The target is a peptidase from Eubacteriales.

Target sequence: MDKTLLIGFKGKNNASKMLVEHISSEHVLITNSYEGLKRDIDAISSGCYRVFLFGIDKKLASSVRIEKYAQKDGEKICSVLDLNKISENLKKAGIETHISEKPTAYFCNEAYWHLLRKYSGRAVLIHIPTIKHMNETLSNKMKLALTGGPED

Starting minibinder sequence: MTKEEKEELAKLIREQLKIIYAKEEATEKEYEKVQKQFGIKMPAGSGVSDKMDPNVIKLDEMLMVQMLEYIGMESVLEDALDNLEKELK

Predicted complex (target, then binder):
């Protein structure tokens, strides 16, 4: 019923790929190109309730960053998800979390923009650390915080 | 592994990281030049315009993929190095 779709980027050593594979067997991986990621996103079933997109940021250590909006061609699209609640769930799992109101860039921004359009704002981009810091402990905390609803 | 073998491996990893960091920096500089030359705005709301020459878009994508690959390689090696250094201390 409340299906959350997890999306990571393809890449041999990409922590976003590793994270979504860790959390769920029913994830989507998108291509590292502007045309390719758009094609991959367009092909996704529109039946999910919300979408979590993950991207890496080499400057993060043991924290994650929730991105409020994407921007393309001068247009800004904000997530309509309850970002404070998402942040609270991550913090309760022991993950340092911050919500950013600055635009993102590159493939992450492009994918986020397309997802926000496709899902009427029901998407969020979460920046995560690289493999150096995205160990099994942090990955398990992320899984608990983002899928954790043992009362289902 | 012996302590001496771990120390030698850590040394080899540091040598490889220096090479990867240098390549990443050179790629970042080239990426910045391409963006400046063709008017690609950074960092806010960055992205390519549909009106841009497809070859410029391909070059931008190639450099970005190249940067992501270096970041991936360095992160694996940095993790390995951190683990070795903890074991040696």
């Amino acid at each position: 019923m409340d299906k959350t779709l997890l999306i990571g980027f393809k890449g041999k050593n990409n922590a976003s790929k590793m994270l979504v594979e860790h959390i769920s067997s029913e994830h989507v991986l998108i291509t590292n190109s502007y045309e390719g990621l758009k094609r991959d996103i367009d092909a996704i079933s529109s039946g999910c309730y919300r979408v979590f997109l993950f991207g890496i940021d080499k400057k993060l250590a043991s924290s994650v960053r929730i991105e409020k909006y994407a921007q393309k061609d001068g247009e800004k699209i904000c997530s309509v998800l309850d970002l404070n609640k998402i942040s609270e769930n991550l913090k309760k799992a022991g993950i340092e979390t911050h919500i950013s109101e600055k635009p993102t860039a590159y493939f992450c921004n492009e994918a986020y923009w397309h997802l926000l359009r496709k899902y009427s704002g029901r998407a969020v981009l979460i920046h995560i650390p690289t493999i150096k810091h995205m160990n099994e402990t942090l990955s398990n905390k992320m899984k608990l915080a983002l899928t954790g609803g043992p009362e289902d | 592994m012996t302590k001496e073998e771990k120390e030698e491996l850590a040394k080899l990893i540091r040598e490889q990281l220096k090479i990867i960091y240098a390549k990443e920096e050179a790629t970042e500089k080239e990426y910045e030049k391409v963006q400046k030359q063709f008017g690609i705005k950074m960092p806010a709301g960055s992205g390519v315009s549909d009106k841009m020459d497809p070859n410029v878009i391909k070059l931008d994508e190639m450099l970005m993929v190249q940067m992501l690959e270096y970041i991936g390689m360095e992160s694996v090696l940095e993790d390995a190095l951190d683990n070795l250094e903890k074991e040696l201390k």

All structures and binding outcomes described here are computational estimates, and none has been measured.

## Variant 1

Once Glu61→Met and Leu68→Ala enter the starting binder, our first reference, the predicted interaction weakens sharply. Both original residues, in helix 2, lie against target Phe107, and Glu61 also hydrogen-bonds to the backbone of target Tyr34. The variant has no reliable pose, plausibly because methionine cannot replace that bond and alanine covers less surface.

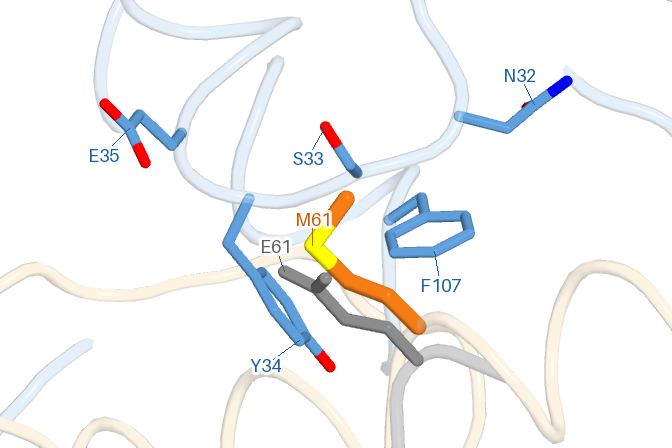
Glu61→Met overlaid on the reference pose near target Tyr34 and Phe107, with the old side chain gray, the new one orange and target residues blue. Dashes in these pictures mark polar contacts in a single prediction; the discussion ignores those that don't recur across predictions.

## Variant 2

Judged against the reference, Gly45→Asp with Ser75→Asp confers greatly diminished predicted binding. Binder Gly45 sits in a loop grazing the target, while Ser75 rests on target Ile131. Carboxylates may be costly to bury here, although no dependable pose shows where they go.

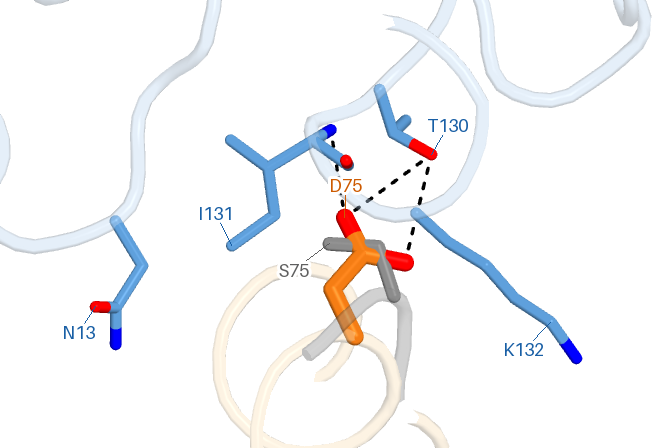
Ser75→Asp beside target Thr130, Ile131 and Lys132.

## Variant 3

Predicted affinity after Glu24→Asp, Glu28→Asp and Ser46→Asn is much reduced. Both helix 1 glutamates form salt bridges with target Lys58, which shorter aspartates may reach less easily. The pose is uncertain, and the loop mutation could also be responsible.

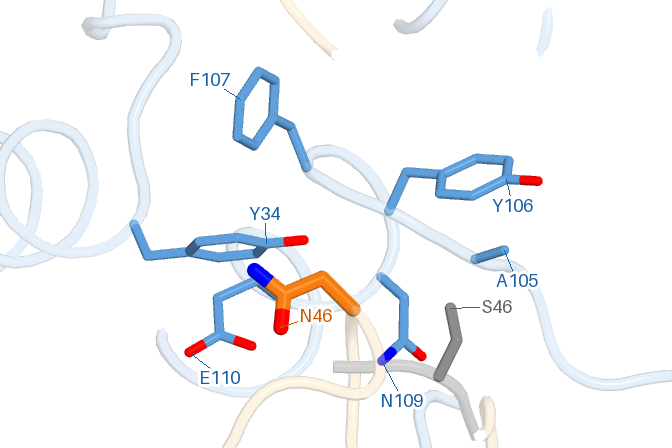
Ser46→Asn overlaid on the reference pose near target Ala105, Tyr106 and Asn109.

## Variant 4

Once Val48→Ile and Asp79→Ile are introduced, the modelled interaction strengthens. Binder Ile48 keeps valine's contact with target Tyr34 and gains a backbone hydrogen bond to target Lys72. Ile79 settles against target Ile131 and Lys132, which aspartate only brushed; a nonpolar side chain probably suits their hydrocarbon portions better. This variant becomes the reference.

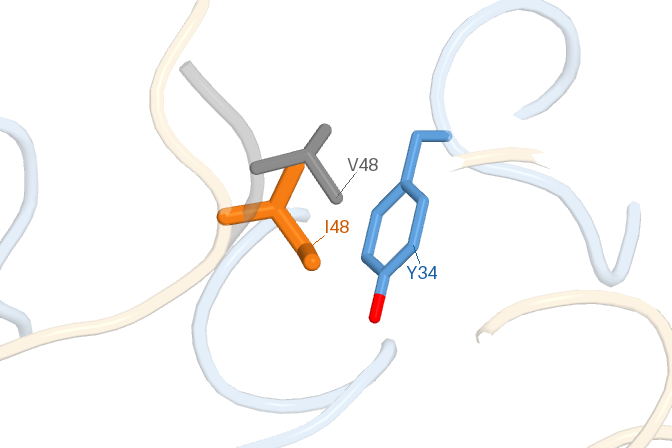
Val48→Ile beside target Tyr34.

## Variant 5

Compared with the new reference, Tyr31→Leu, Ala44→Gly and Met64→Glu confer improved predicted binding. Glu64 retains methionine's packing against target Tyr106 and Phe107 and adds a hydrogen bond to target Tyr34, while the Gly44 backbone bonds to target Gln71. These gains apparently outweigh looser packing at binder position 31 and the loss of its Glu28 salt bridge and Asp60 hydrogen bond. All three mutations carry forward.

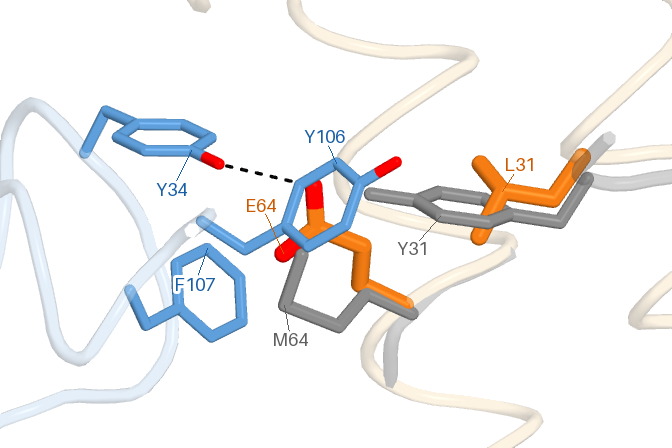
Met64→Glu and Tyr31→Leu with target Tyr34, Tyr106 and Phe107.

## Variant 6

Expected affinity after Leu68→Val and Val76→Ile is reduced. Leu68 reaches target Asn32, Ile56 and Phe107, whereas the shorter valine loses these contacts. Ile76 adds contact with target Ile131, but apparently not enough to compensate.

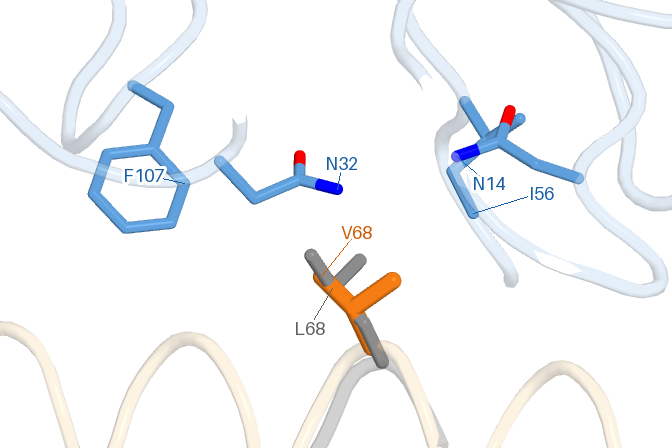
Leu68→Val near target Asn32, Ile56 and Phe107.

## Variant 7

With Glu61→Arg and Glu64→Arg in place, the predicted interaction weakens greatly, and no trustworthy pose emerges. Both glutamates hydrogen-bond to target Tyr34. Arginine is longer, oppositely charged and a hydrogen-bond donor, so it is probably a poor substitute for these acceptors.

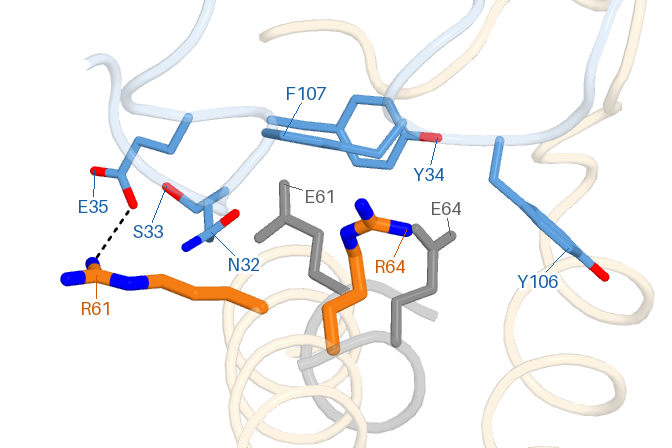
Glu61→Arg and Glu64→Arg around target Tyr34, Tyr106 and Phe107.

## Variant 8

Relative to the reference, Leu31→Trp, Glu64→Asn and Gly72→Tyr confer diminished computed binding. Trp31 gains packing against target Tyr106, and Tyr72 against target Asn13 and Asn14. However, the shorter Asn64 loses its hold on target Tyr34, and binder Gln35 and Pro43 lose packing, which may cancel the gains.

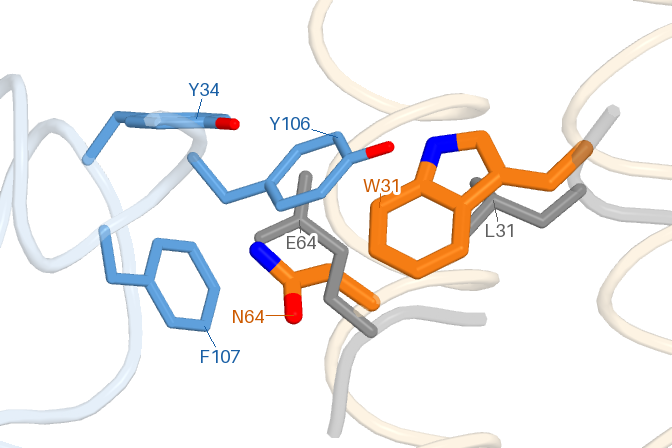
Glu64→Asn and Leu31→Trp with target Tyr34, Tyr106 and Phe107.

## Variant 9

Predicted affinity after Gln35→Asn, Glu61→Asp and Glu78→Ala falls steeply, leaving the pose unresolved. Each mutation shortens a contacting side chain: Gln35 bonds to target Tyr106, Glu61 bonds to target Tyr34, and Glu78 lies against target Lys132. The first two keep their functional groups, suggesting that reach matters as well as chemistry.

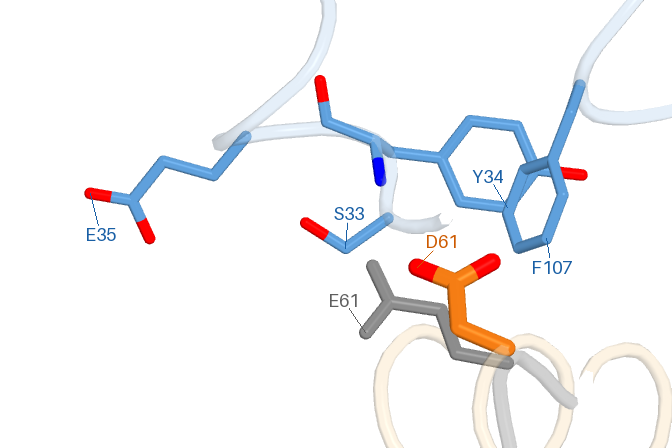
Glu61→Asp overlaid on the reference pose near target Ser33, Tyr34 and Phe107.

## Variant 10

Once Leu31→Ala and Asp50→Gln are introduced, the modelled interaction weakens. The original residues only skim target Tyr106 and Lys72, respectively, so their own contacts explain little. The effect may be indirect, since binder Gly44 and Glu64 lose their hydrogen bonds to the target.

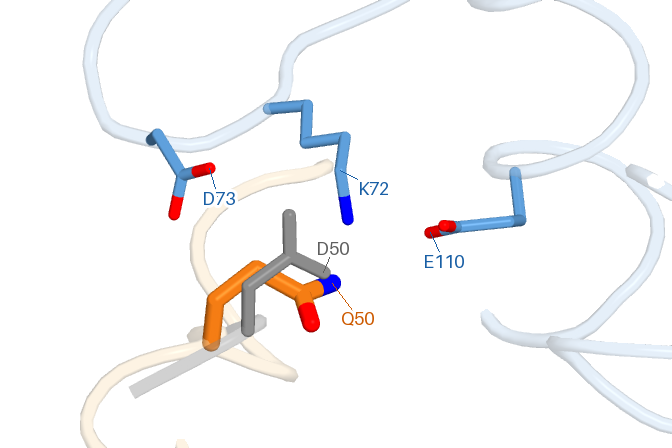
Asp50→Gln near target Lys72, Asp73 and Glu110.

## Variant 11

Judged against the reference, Tyr21→Lys with Asp60→Met confers improved predicted binding. Position 21 makes no lasting target contact before or after. Asp60 only grazes target Tyr34, whereas Met60 lies against target Tyr106, a reasonable partner for a flexible nonpolar chain. Elsewhere, binder Glu28 regains its salt bridge, Ser46 forms a backbone hydrogen bond with target Asp73, and Ile57 meets target Tyr34. Both mutations join the reference.

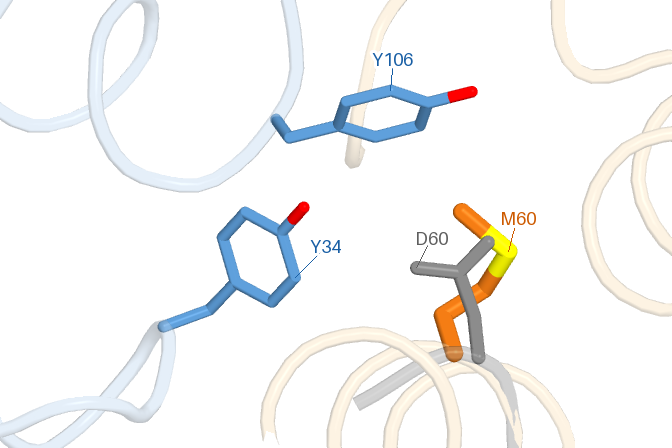
Asp60→Met with target Tyr34 and Tyr106.

## Variant 12

Computed affinity after Glu61→Ile and Ile79→Ser is greatly reduced, and the binder cannot be placed reliably. Isoleucine's side chain cannot hydrogen-bond to target Tyr34, and serine offers little nonpolar surface to target Ile131. Either loss could contribute.

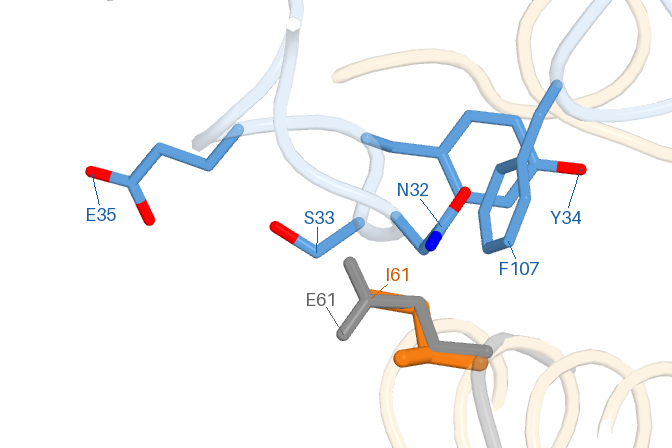
Glu61→Ile overlaid on the reference pose near target Ser33, Tyr34 and Phe107.

## Variant 13

When Glu64→Ala and Val76→Leu are made, the predicted interaction weakens. Ala64 still touches target Phe107 but gives up glutamate's hydrogen bonds and its packing against target Tyr34 and Tyr106. Neither Leu76 reaching target Ile131 nor new backbone bonds from the binder loop appear to repay that loss.

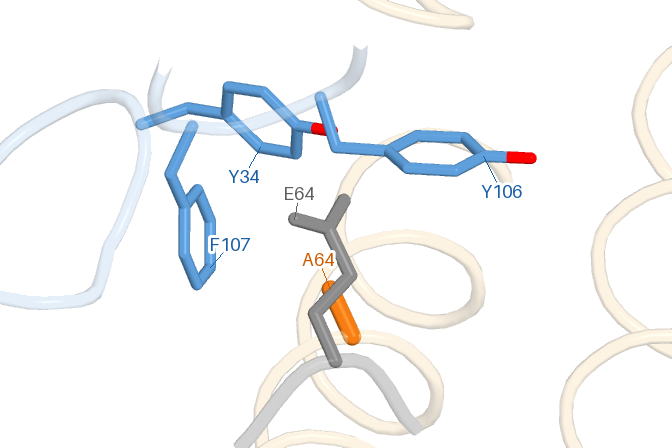
Glu64→Ala beside target Tyr34, Tyr106 and Phe107.

## Variant 14

Against the reference, Leu31→Phe, Gly45→Asp and Leu68→Glu confer severely diminished predicted binding. Phe31 keeps contact with target Tyr106, and Asp45 gains hydrogen bonds to the backbone of target Asp73 and Gly74. Glu68, however, abandons target Ile56 and Phe107, probably because charge suits that nonpolar patch poorly. Binder Gln35 and Met42 also lose interactions with target Tyr106.

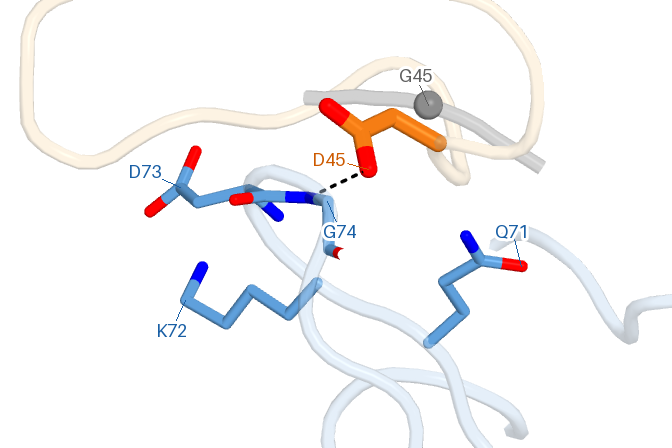
Gly45→Asp beside target Gln71, Lys72, Asp73 and Gly74.

## Variant 15

Expected affinity after Glu24→Asp and Ser75→Asn is reduced. Asp24 preserves the salt bridge to target Lys58, while Asn75 keeps serine's hydrogen bond to target Thr130 and extends its packing from target Ile131 to Lys132. The contacts do not explain the decline.

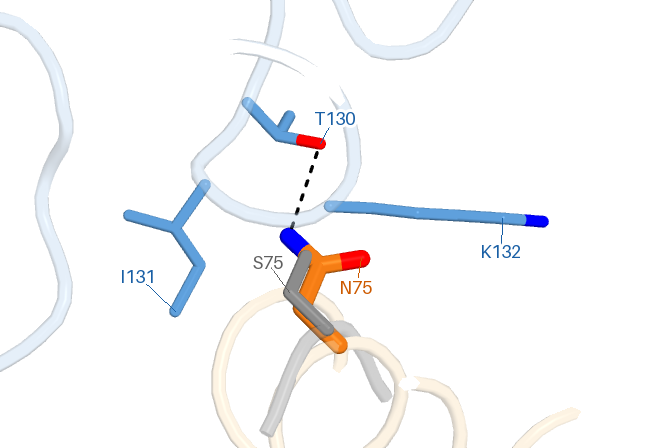
Ser75→Asn with target Thr130, Ile131 and Lys132.

## Variant 16

Once Met42→Phe and Ile48→Val are introduced, the predicted interaction persists essentially unaltered, and the reference stands. Phe42 covers target Ala105 and Tyr106 as methionine does, and Val48 keeps the contacts with target Tyr34 and Lys72. Tolerance of valine hints that Asp79→Ile mattered more in variant 4, although neither mutation is tested alone.

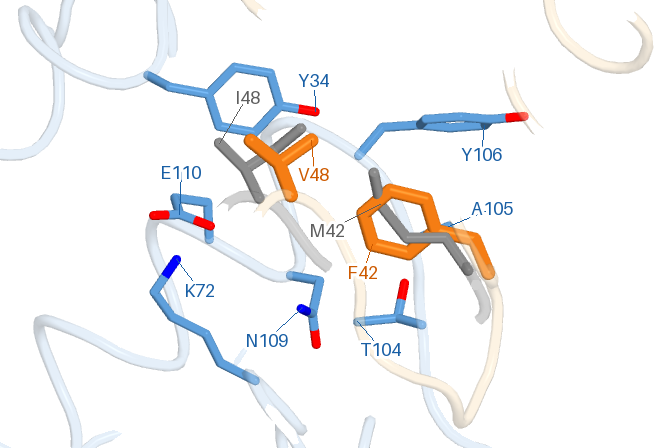
Met42→Phe and Ile48→Val with target Tyr34, Lys72, Ala105 and Tyr106.

## Variant 17

Compared with the reference, Gly44→His with Glu61→Met confers greatly diminished modelled binding. His44 loses glycine's backbone bond to target Gln71, and neighbouring binder residues lose interactions, perhaps because the loop cannot accommodate a bulky side chain. Met61 still lies against target Tyr34 and Phe107 but lacks the hydrogen bond, suggesting that packing alone is insufficient.

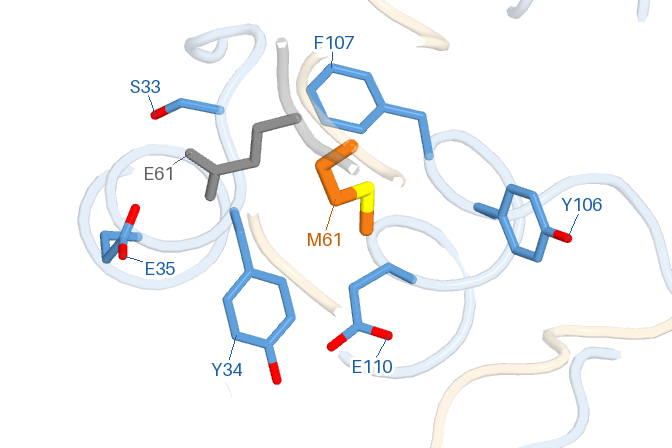
Glu61→Met near target Ser33, Tyr34 and Phe107.

## The resulting design

The best design overall is variant 11, which is predicted to bind far better than the start and has a confidently modelled interface. It carries Tyr21→Lys, Tyr31→Leu, Ala44→Gly, Val48→Ile, Asp60→Met, Met64→Glu and Asp79→Ile.

Final sequence: MTKEEKEELAKLIREQLKIIKAKEEATEKELEKVQKQFGIKMPGGSGISDKMDPNVIKLMEMLEVQMLEYIGMESVLEIALDNLEKELK

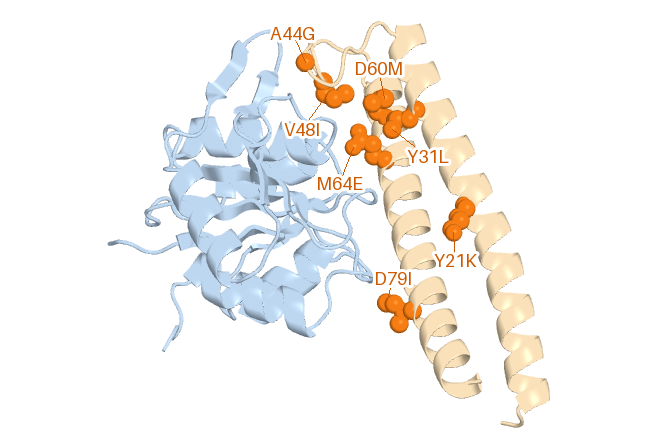
The final complex, with the target pale blue, the binder pale orange and side chains that differ from the start as orange spheres.

The predictions favor a binder centred on target Tyr34, Tyr106 and Phe107. Glutamates at binder positions 61 and 64 combine packing with hydrogen bonding there, supported by nonpolar Met60 and Leu68. In the binder loop, the favored pattern is glycine at 44 and 45 and hydrophobic residues, with some freedom of size, at 42 and 48. At the edges, binder Glu24 and Glu28 pair with target Lys58, small polar Ser75 bonds to target Thr130, and nonpolar Ile79 covers target Ile131 and Lys132.

The predictions disfavor replacing binder Glu61, shortening Glu64 or reversing its charge, shrinking or charging Leu68, and enlarging Ser75 or the glycines at 44 and 45. Because every variant combines mutations, these preferences remain inferences, best supported at position 61, where every replacement tried accompanies a large predicted loss.